Side-chain changes in a minibinder directed at a Nocardia DUF1877 protein

The target was a DUF1877 family protein from Nocardia cyriacigeorgica.

Target sequence: MGMIASFTRLSPAELTQLRQAATADDKFDYLSDLPRAGEPSGYIDKSWAALQFLLLQACSDVDLLYRDDVLDSTDGLYAWSAERVASTARGLRETSFSTLAERFDPALMDGTGIYPSGMWSTDPDALDYLRHHYTNLVEFFRHAESTGSAAALRLG

Starting binder sequence: MSELARGILRLYILLKLLELSFAANPMDEVENIEEWLRLMEEILEMSEAIYEILEELLEEAGDSEEAQEQVRRDMAEQRSIYEEKREEVERNL

Folding the sequences together gives this model.
Amino acid sequence: MGMIASFTRLSPAELTQLRQAATADDKFDYLSDLPRAGEPSGYIDKSWAALQFLLLQACSDVDLLYRDDVLDSTDGLYAWSAERVASTARGLRETSFSTLAERFDPALMDGTGIYPSGMWSTDPDALDYLRHHYTNLVEFFRHAESTGSAAALRLG
Amino acid sequence: MSELARGILRLYILLKLLELSFAANPMDEVENIEEWLRLMEEILEMSEAIYEILEELLEEAGDSEEAQEQVRRDMAEQRSIYEEKREEVERNL
């Protein structure tokens, strides 16, 4: 069990319904029932800290950890406006994974305490892990932008 | 966006990243807890220094008092999280 990030695409109407759900359980039930089969996945597992660190090293303004619009503070659920989704999609398109890979520095990342601590120096598949999730993230945001969508971030 | 504003934004994002990474790493899996606590103290001190620089840059850029207040709230919240973790460590020594 660890701290996991996942984005779910929301139409404007779906975000409205999500805000109106009375309890956290109702909100998560609503999210789990959304028909997203066949769409790009916004699930990035434990990669959020490393991807954010590499984006910063690449001088990107993308903020994957934006959490100002709180839907539920206990279980870490946050709303992302359609405008923020579009801005993020743009920033991700401008920053290729090869650019991020140039900054991959396991000793620095572990020395800085980038979650999960110790992974970056010890896991020989760590860079491929990051590539997989970044690729999915770029496609998720591209699709969400193309449909004028908002999103929900679950970080917890 | 000006280069100053971009610098402010990236420092703020870095601060949030360090605070979250600090909170996410499980303390009960740390082999050397005293060294880990020292590292956490260094991260908090660095975050506070970055926060002070960010406040100065926001004032020079003429950013709203509202934006400055949000940064202050975020920092106070992270200090509280750190102090809770520090107390937990001290109870288990």
């Amino acid at each position: 069990m660890g701290m996991i990030a996942s984005f779910t695409r929301l139409s404007p109407a779906e975000l409205t319904q999500l805000r109106q759900a009375a309890t956290a359980d109702d909100k998560f039930d609503y999210l789990s029932d959304l028909p997203r089969a066949g769409e790009p996945s916004g699930y990035i597992d434990k990669s959020w800290a490393a991807l954010q660190f590499l984006l910063l090293q690449a001088c990107s303004d993308v903020d994957l950890l934006y959490r100002d619009d709180v839907l539920d503070s206990t279980d870490g659920l946050y709303a992302w406006s359609a405008e923020r989704v579009a801005s993020t999609a743009r920033g991700l398109r401008e920053t290729s994974f090869s650019t991020l890979a140039e900054r991959f520095d396991p000793a620095l990342m572990d020395g800085t305490g980038i979650y999960p601590s110790g992974m970056w120096s010890t896991d020989p598949d760590a860079l491929d892990y990051l590539r997989h999730h970044y690729t999915n993230l770029v496609e998720f945001f591209r699709h969400a932008e193309s449909t004028g969508s908002a999103a929900a971030l679950r970080l917890g | 966006m000006s280069e100053l504003a971009r610098g402010i934004l990236r420092l703020y994002i870095l601060l949030k990243l360090l605070e979250l990474s600090f909170a996410a790493n499980p303390m009960d899996e740390v082999e050397n807890i005293e060294e880990w606590l020292r590292l956490m103290e260094e991260i908090l001190e660095m975050s506070e220094a970055i926060y002070e620089i960010l406040e100065e840059l926001l004032e020079e850029a003429g950013d709203s008092e509202e934006a400055q207040e949000q940064v202050r709230r975020d920092m106070a919240e992270q200090r509280s999280i750190y102090e809770e973790k520090r107390e937990e460590v001290e109870r288990n020594l």

All structures and effects on binding described here were predicted by computer, and none was measured.

The first step made the change E3R in the binder's first helix. On this prediction, E3R would make binding essentially no different. Neither glutamate nor arginine kept in touch with the target, so the reversed charge had no evident partner. The starting design remained the running best.

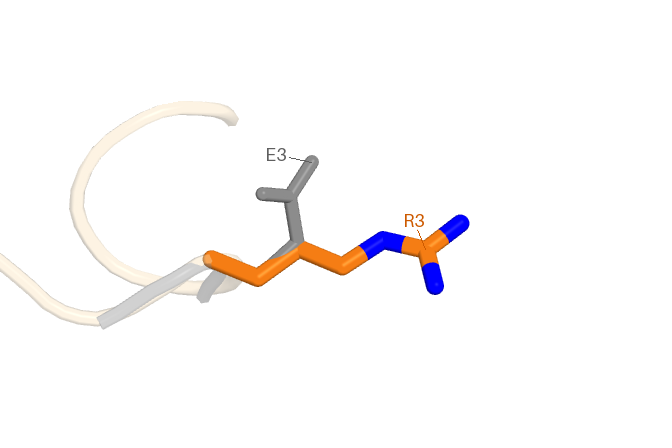
E3R, with no target residue near enough to draw; close-ups show old side chains in gray, new ones in orange and target residues in blue. Each close-up shows one of several predicted models, with close polar atoms joined by dashes; some don't hold up in repeat predictions, and the text doesn't count them.

The second step combined L20F and A24G, which presumably made the binder far inferior to the running best at binding the target. In the first helix, L20 had rested against the target's W48, L65 and R67, and A24 against its M3, W48 and Y115. The variant could not be placed reliably. A rigid ring may have fitted poorly, or glycine may have removed a useful methyl group and loosened the helix, but the pair left these possibilities unresolved.

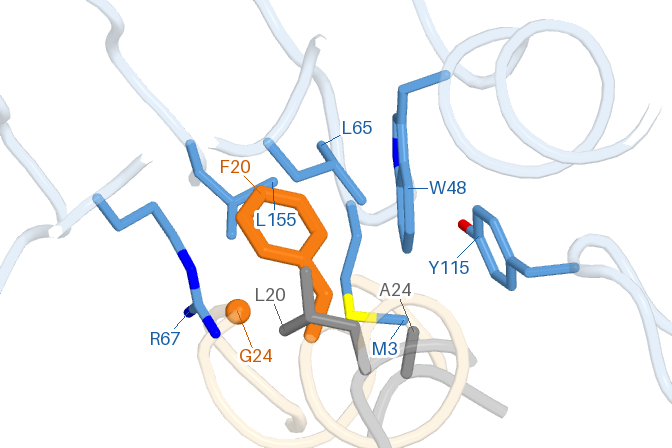
L20F and A24G beside target residues M3, W48, L65, R67, Y115 and L155.

Next came R6K with N25K, a pair predicted to be very harmful to binding. The binder's R6 had formed a salt bridge with target D61. N25, in the loop after the first helix, had hydrogen-bonded to the backbone of the target's G113 and S117 and lain against Y115 and S117. No dependable complex emerged. Lysine retains arginine's charge but not its geometry, and cannot accept hydrogen bonds as an amide does, so either change could have been responsible.

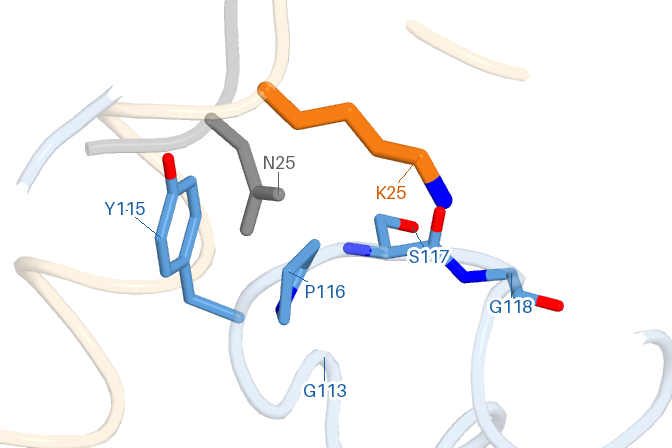
N25K, laid onto the earlier design's pose, near target residues G113, Y115, P116, S117 and G118.

Applied alone to the running best, A24V strongly disfavored binding in the model. The alanine had nestled among the target's M3, W48 and Y115, whereas with valine the binder's position was uncertain. Valine is bulkier and branches close to the backbone, which suggests that this hydrophobic niche had little room beyond a methyl group.

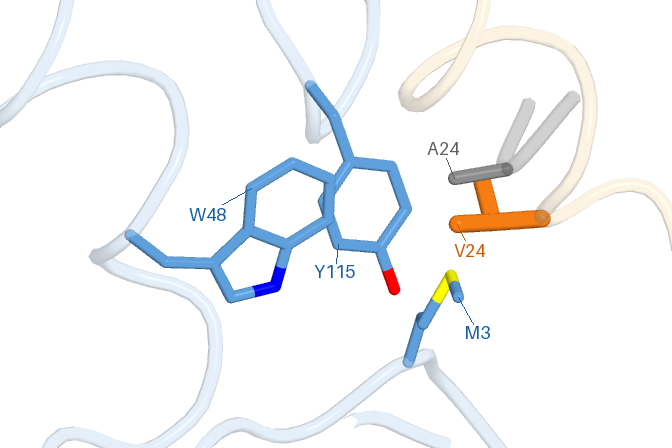
A24V among target residues M3, W48 and Y115.

The fifth step paired L20K with I43V, and on this prediction the two would make binding weaker. Where leucine had met the target's W48, L65 and R67, lysine touched W48 and L155 and brought its positive charge near that of R67. The binder shifted: its L17 reached target W48, while its R10 lost a hydrogen bond to the target's C59 backbone and a salt bridge to D61. Charge repulsion was a plausible cause, although I43V, in the second helix and without target contacts, was not tested separately.

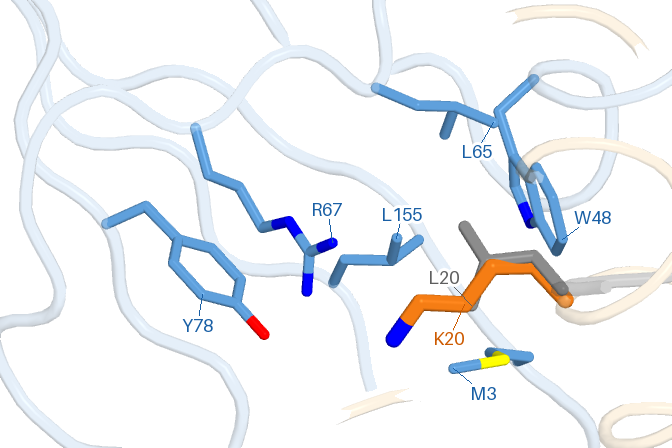
L20K with target residues M3, W48, L65, R67, Y78 and L155.

The sixth step, N25Q, presumably made the binder superior to the running best in terms of binding the target. Glutamine kept asparagine's contact and backbone hydrogen bond with target S117, but gave up the bond to G113 and the packing against Y115. Elsewhere, the binder's K16 gained a hydrogen bond to the backbone of target L65, and Q70 and R73 in its third helix came against target D68. The longer amide may have held the target loop while letting the rest of the binder settle more favorably. N25Q was carried forward.

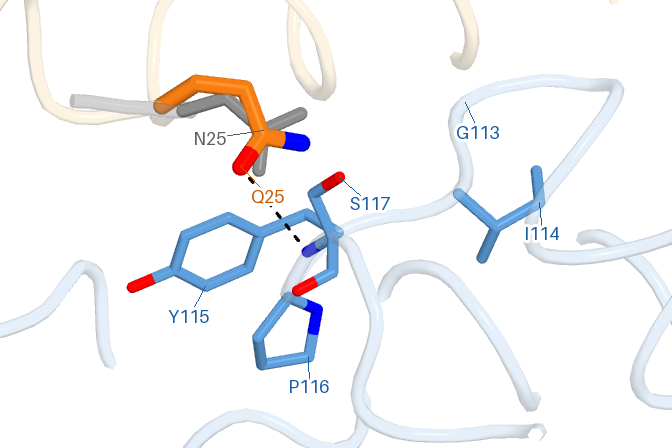
N25Q beside the target segment from G113 to S117.

K16E and L17F followed together and were computed to be severely harmful to binding. The binder's K16 had made a salt bridge with target D63 as well as its contacts with L65, and L17 had been seated among the target's A49, Q52, F53, L65 and I114. The model found no convincing arrangement for the variant. Glutamate could have been repelled by D63, and phenylalanine could have overfilled the leucine's site; their shares of the loss were unknown.

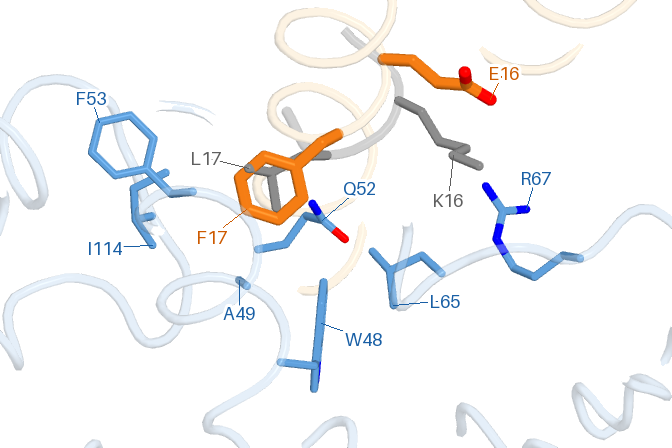
K16E and L17F with target residues W48, A49, Q52, F53, L65, R67 and I114.

In the eighth step, R10L was predicted to disfavor binding heavily. This first-helix arginine had lain along the target's L56 and C59, hydrogen-bonded to the C59 backbone and paired with D61. Leucine retained only the L56 contact, and farther away the binder's R73 left target D68. The site apparently needed both parts of arginine, the hydrocarbon stem for packing and the charged tip for polar partners.

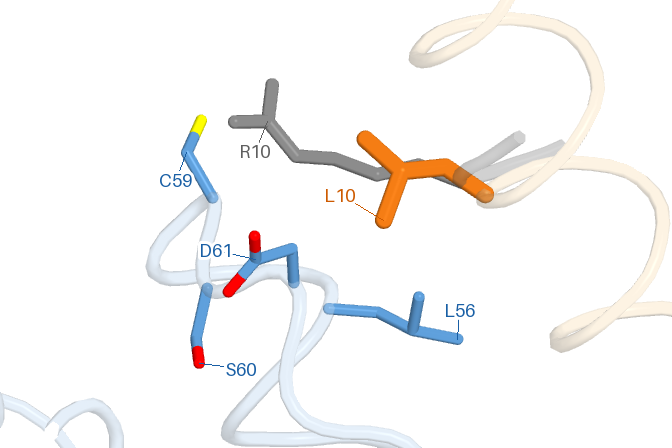
R10L next to target residues L56, C59, S60 and D61.

The ninth step joined Q25K to D74E, which on this prediction would make binding much weaker. Q25 had been hydrogen-bonded to the backbone of target S117, while D74, in the third helix, had sat near the like charge of target D63. Glutamate preserved that charge, and the variant had no well-defined placement. Lysine at binder position 25 had now featured in two large losses, though never by itself.

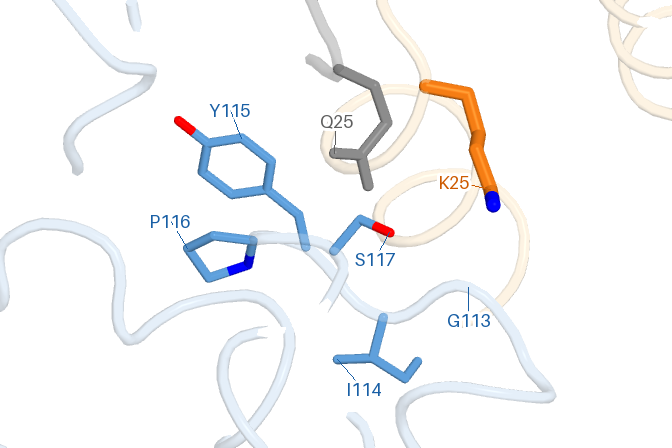
Q25K, laid onto the earlier design's pose, beside target residues G113 to S117.

The single change Q25I presumably left the binder far inferior to the running best at binding. Isoleucine made no lasting contact where glutamine had engaged target S117. The disturbance spread along the first helix, with I13 losing the target's Q52 and D63 and L14 losing its L56. Since an isoleucine side chain cannot form hydrogen bonds, the amide had probably helped to hold the whole helix in place.

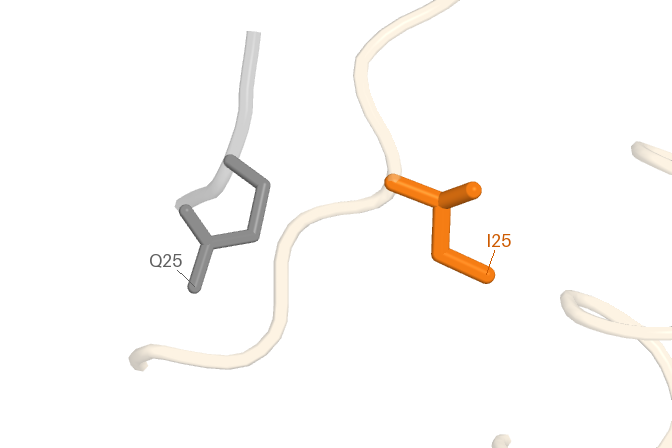
Q25I, with the old binder laid onto the new pose and no target residue close enough to draw.

The eleventh step introduced Q70L and D74F into the third helix, with a very harmful predicted effect on binding. Q70 had touched target D68, and D74 had been close to target D63. Although the pair removed that like-charge encounter, it yielded no trustworthy complex. Hydrophobic side chains may have suited this acidic surface poorly, but neither change was isolated.

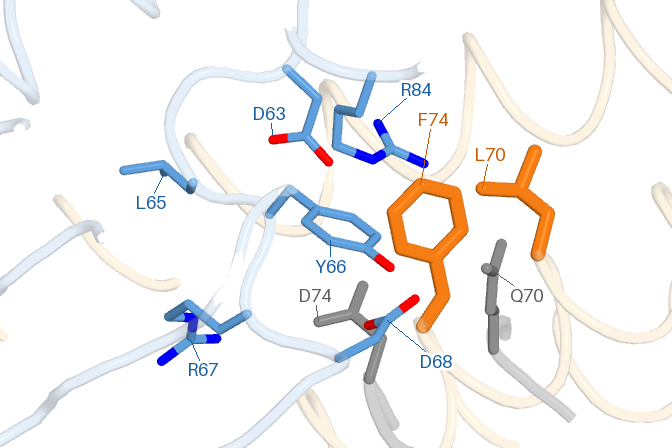
Q70L and D74F, laid onto the earlier design's pose, near target residues D63, L65, Y66, R67, D68 and R84.

Applied to the running best, Q78M and S80R, also in the third helix, strongly favored binding in the model. Neither position had a persistent target contact before or after. The binder's L39 gained a contact with target G111, while its K16 lost D63 and L65 and came near the positive charge of target R67. These contacts did not explain the gain. An indirect effect on the binder's helices was possible, but could not be assigned to either change. Both were carried forward alongside N25Q.

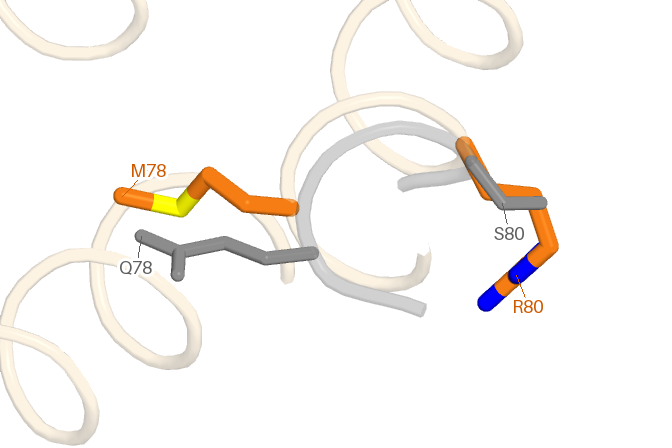
Q78M and S80R, with the old binder laid onto the new pose and no target residue within drawing range.

The thirteenth step combined S21E and L39W. On this prediction, they would make binding far weaker. S21, in the first helix, had rested on target Y115 and hydrogen-bonded to its backbone, and L39, in the second, had lain against target G111. How the variant would sit remained unclear. Both replacements were larger, so either might have crowded this stretch of the target, and glutamate also lacked serine's hydroxyl donor.

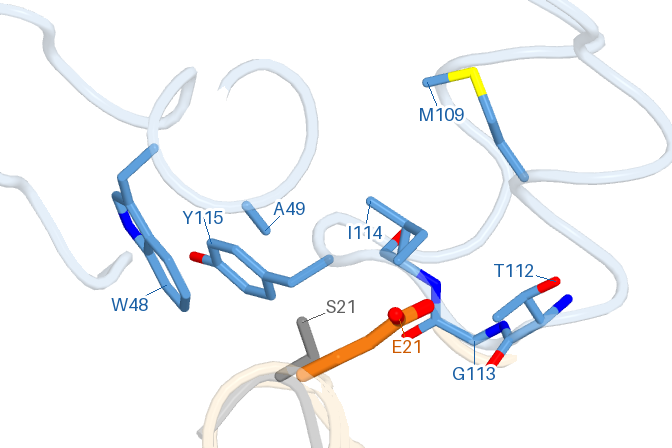
S21E, laid onto the earlier design's pose, with target residues W48, A49, M109, T112, G113, I114 and Y115.

L9K and K85Y, in the first and third helices respectively, presumably made the binder much inferior to the running best in binding the target. Neither site engaged the target with its old or new residue. The binder's K16 moved away from target R67 and recovered its bonds to D63 and L65, and its L17 regained L65, but its L20 lost target M3 and its F22 lost target G113. This mixed exchange offered no clear account of so large a loss.

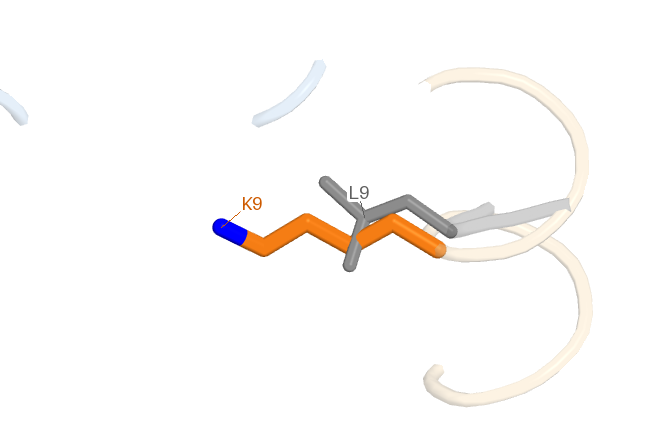
L9K, with no target residue close enough to be drawn.

The fifteenth step paired L14K with Q25H and was predicted to be highly harmful to binding. The binder's L14 had packed against target L56, and its Q25 had touched Y115 and S117 while hydrogen-bonding to the S117 backbone. The variant settled into no credible binding mode. A charge at a hydrophobic contact or a rigid ring in place of a flexible amide could each have been the cause.

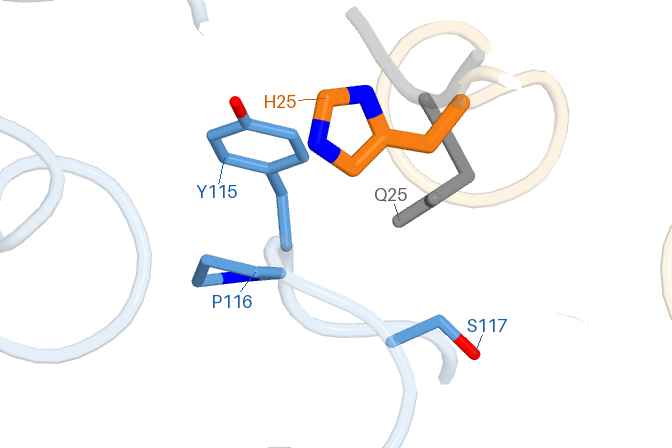
Q25H, laid onto the earlier design's pose, beside target residues Y115, P116 and S117.

In the sixteenth step, L9K alone was computed to disfavor binding markedly. Position 9 again made no steady contact with the target. The binder's L17 gained the target's L65 and I114, while its F22 once more lost G113. L9K was thus sufficient for a large loss without K85Y. The contacts did not reveal why, although the leucine may have supported the binder's own fold.

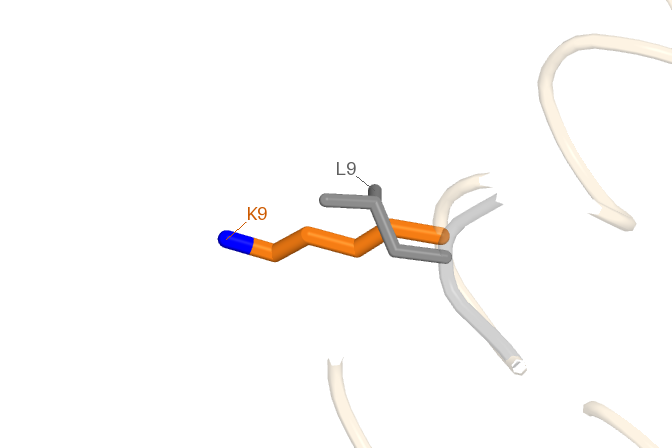
L9K as a single change, with no target residue near enough to show.

The best design overall came from the twelfth step and carried N25Q, Q78M and S80R. It was predicted to bind far better than the starting design, with a confidently modelled interface.

Its sequence was: MSELARGILRLYILLKLLELSFAAQPMDEVENIEEWLRLMEEILEMSEAIYEILEELLEEAGDSEEAQEQVRRDMAEMRRIYEEKREEVERNL

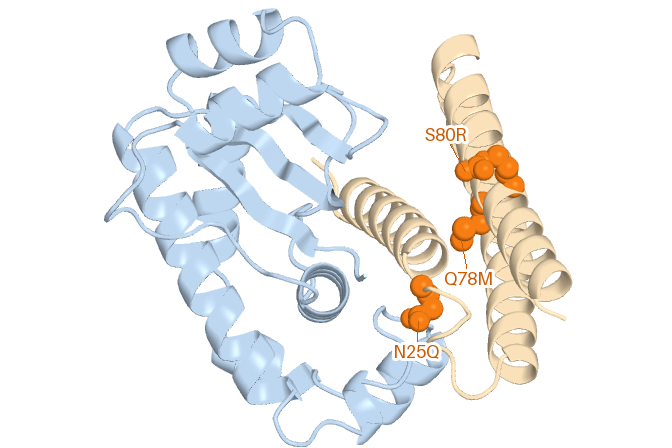
The whole final complex, with the target in pale blue, the binder in pale orange and side chains that differ from the start as orange spheres.

Taken together, the predictions favored an interface carried by the binder's first helix and the loop after it. At one end, R6 and R10 paired with target D61, with direct evidence for arginine's value at position 10. In the middle, aliphatic I13, L14, L17 and L20 covered a largely hydrophobic surface that included the target's W48, F53, L56 and L65. At the other end, the model favored a small residue at binder position 24 and a neutral amide at 25, preferably glutamine, to bond with the target's S117 backbone. The binder's S21, F22 and L39 added contacts with the target's Y115, G113 and G111, respectively. Away from the interface, the predictions favored keeping L9 and the M78 and R80 pair.

The clearest things to avoid in the binder were leucine at 10, valine at 24, isoleucine at 25 and lysine at 9. Charges or aromatic rings in place of the interface leucines, and hydrophobic residues facing the target's D63 and D68, were also predicted to be unfavorable, although that evidence came only from paired changes.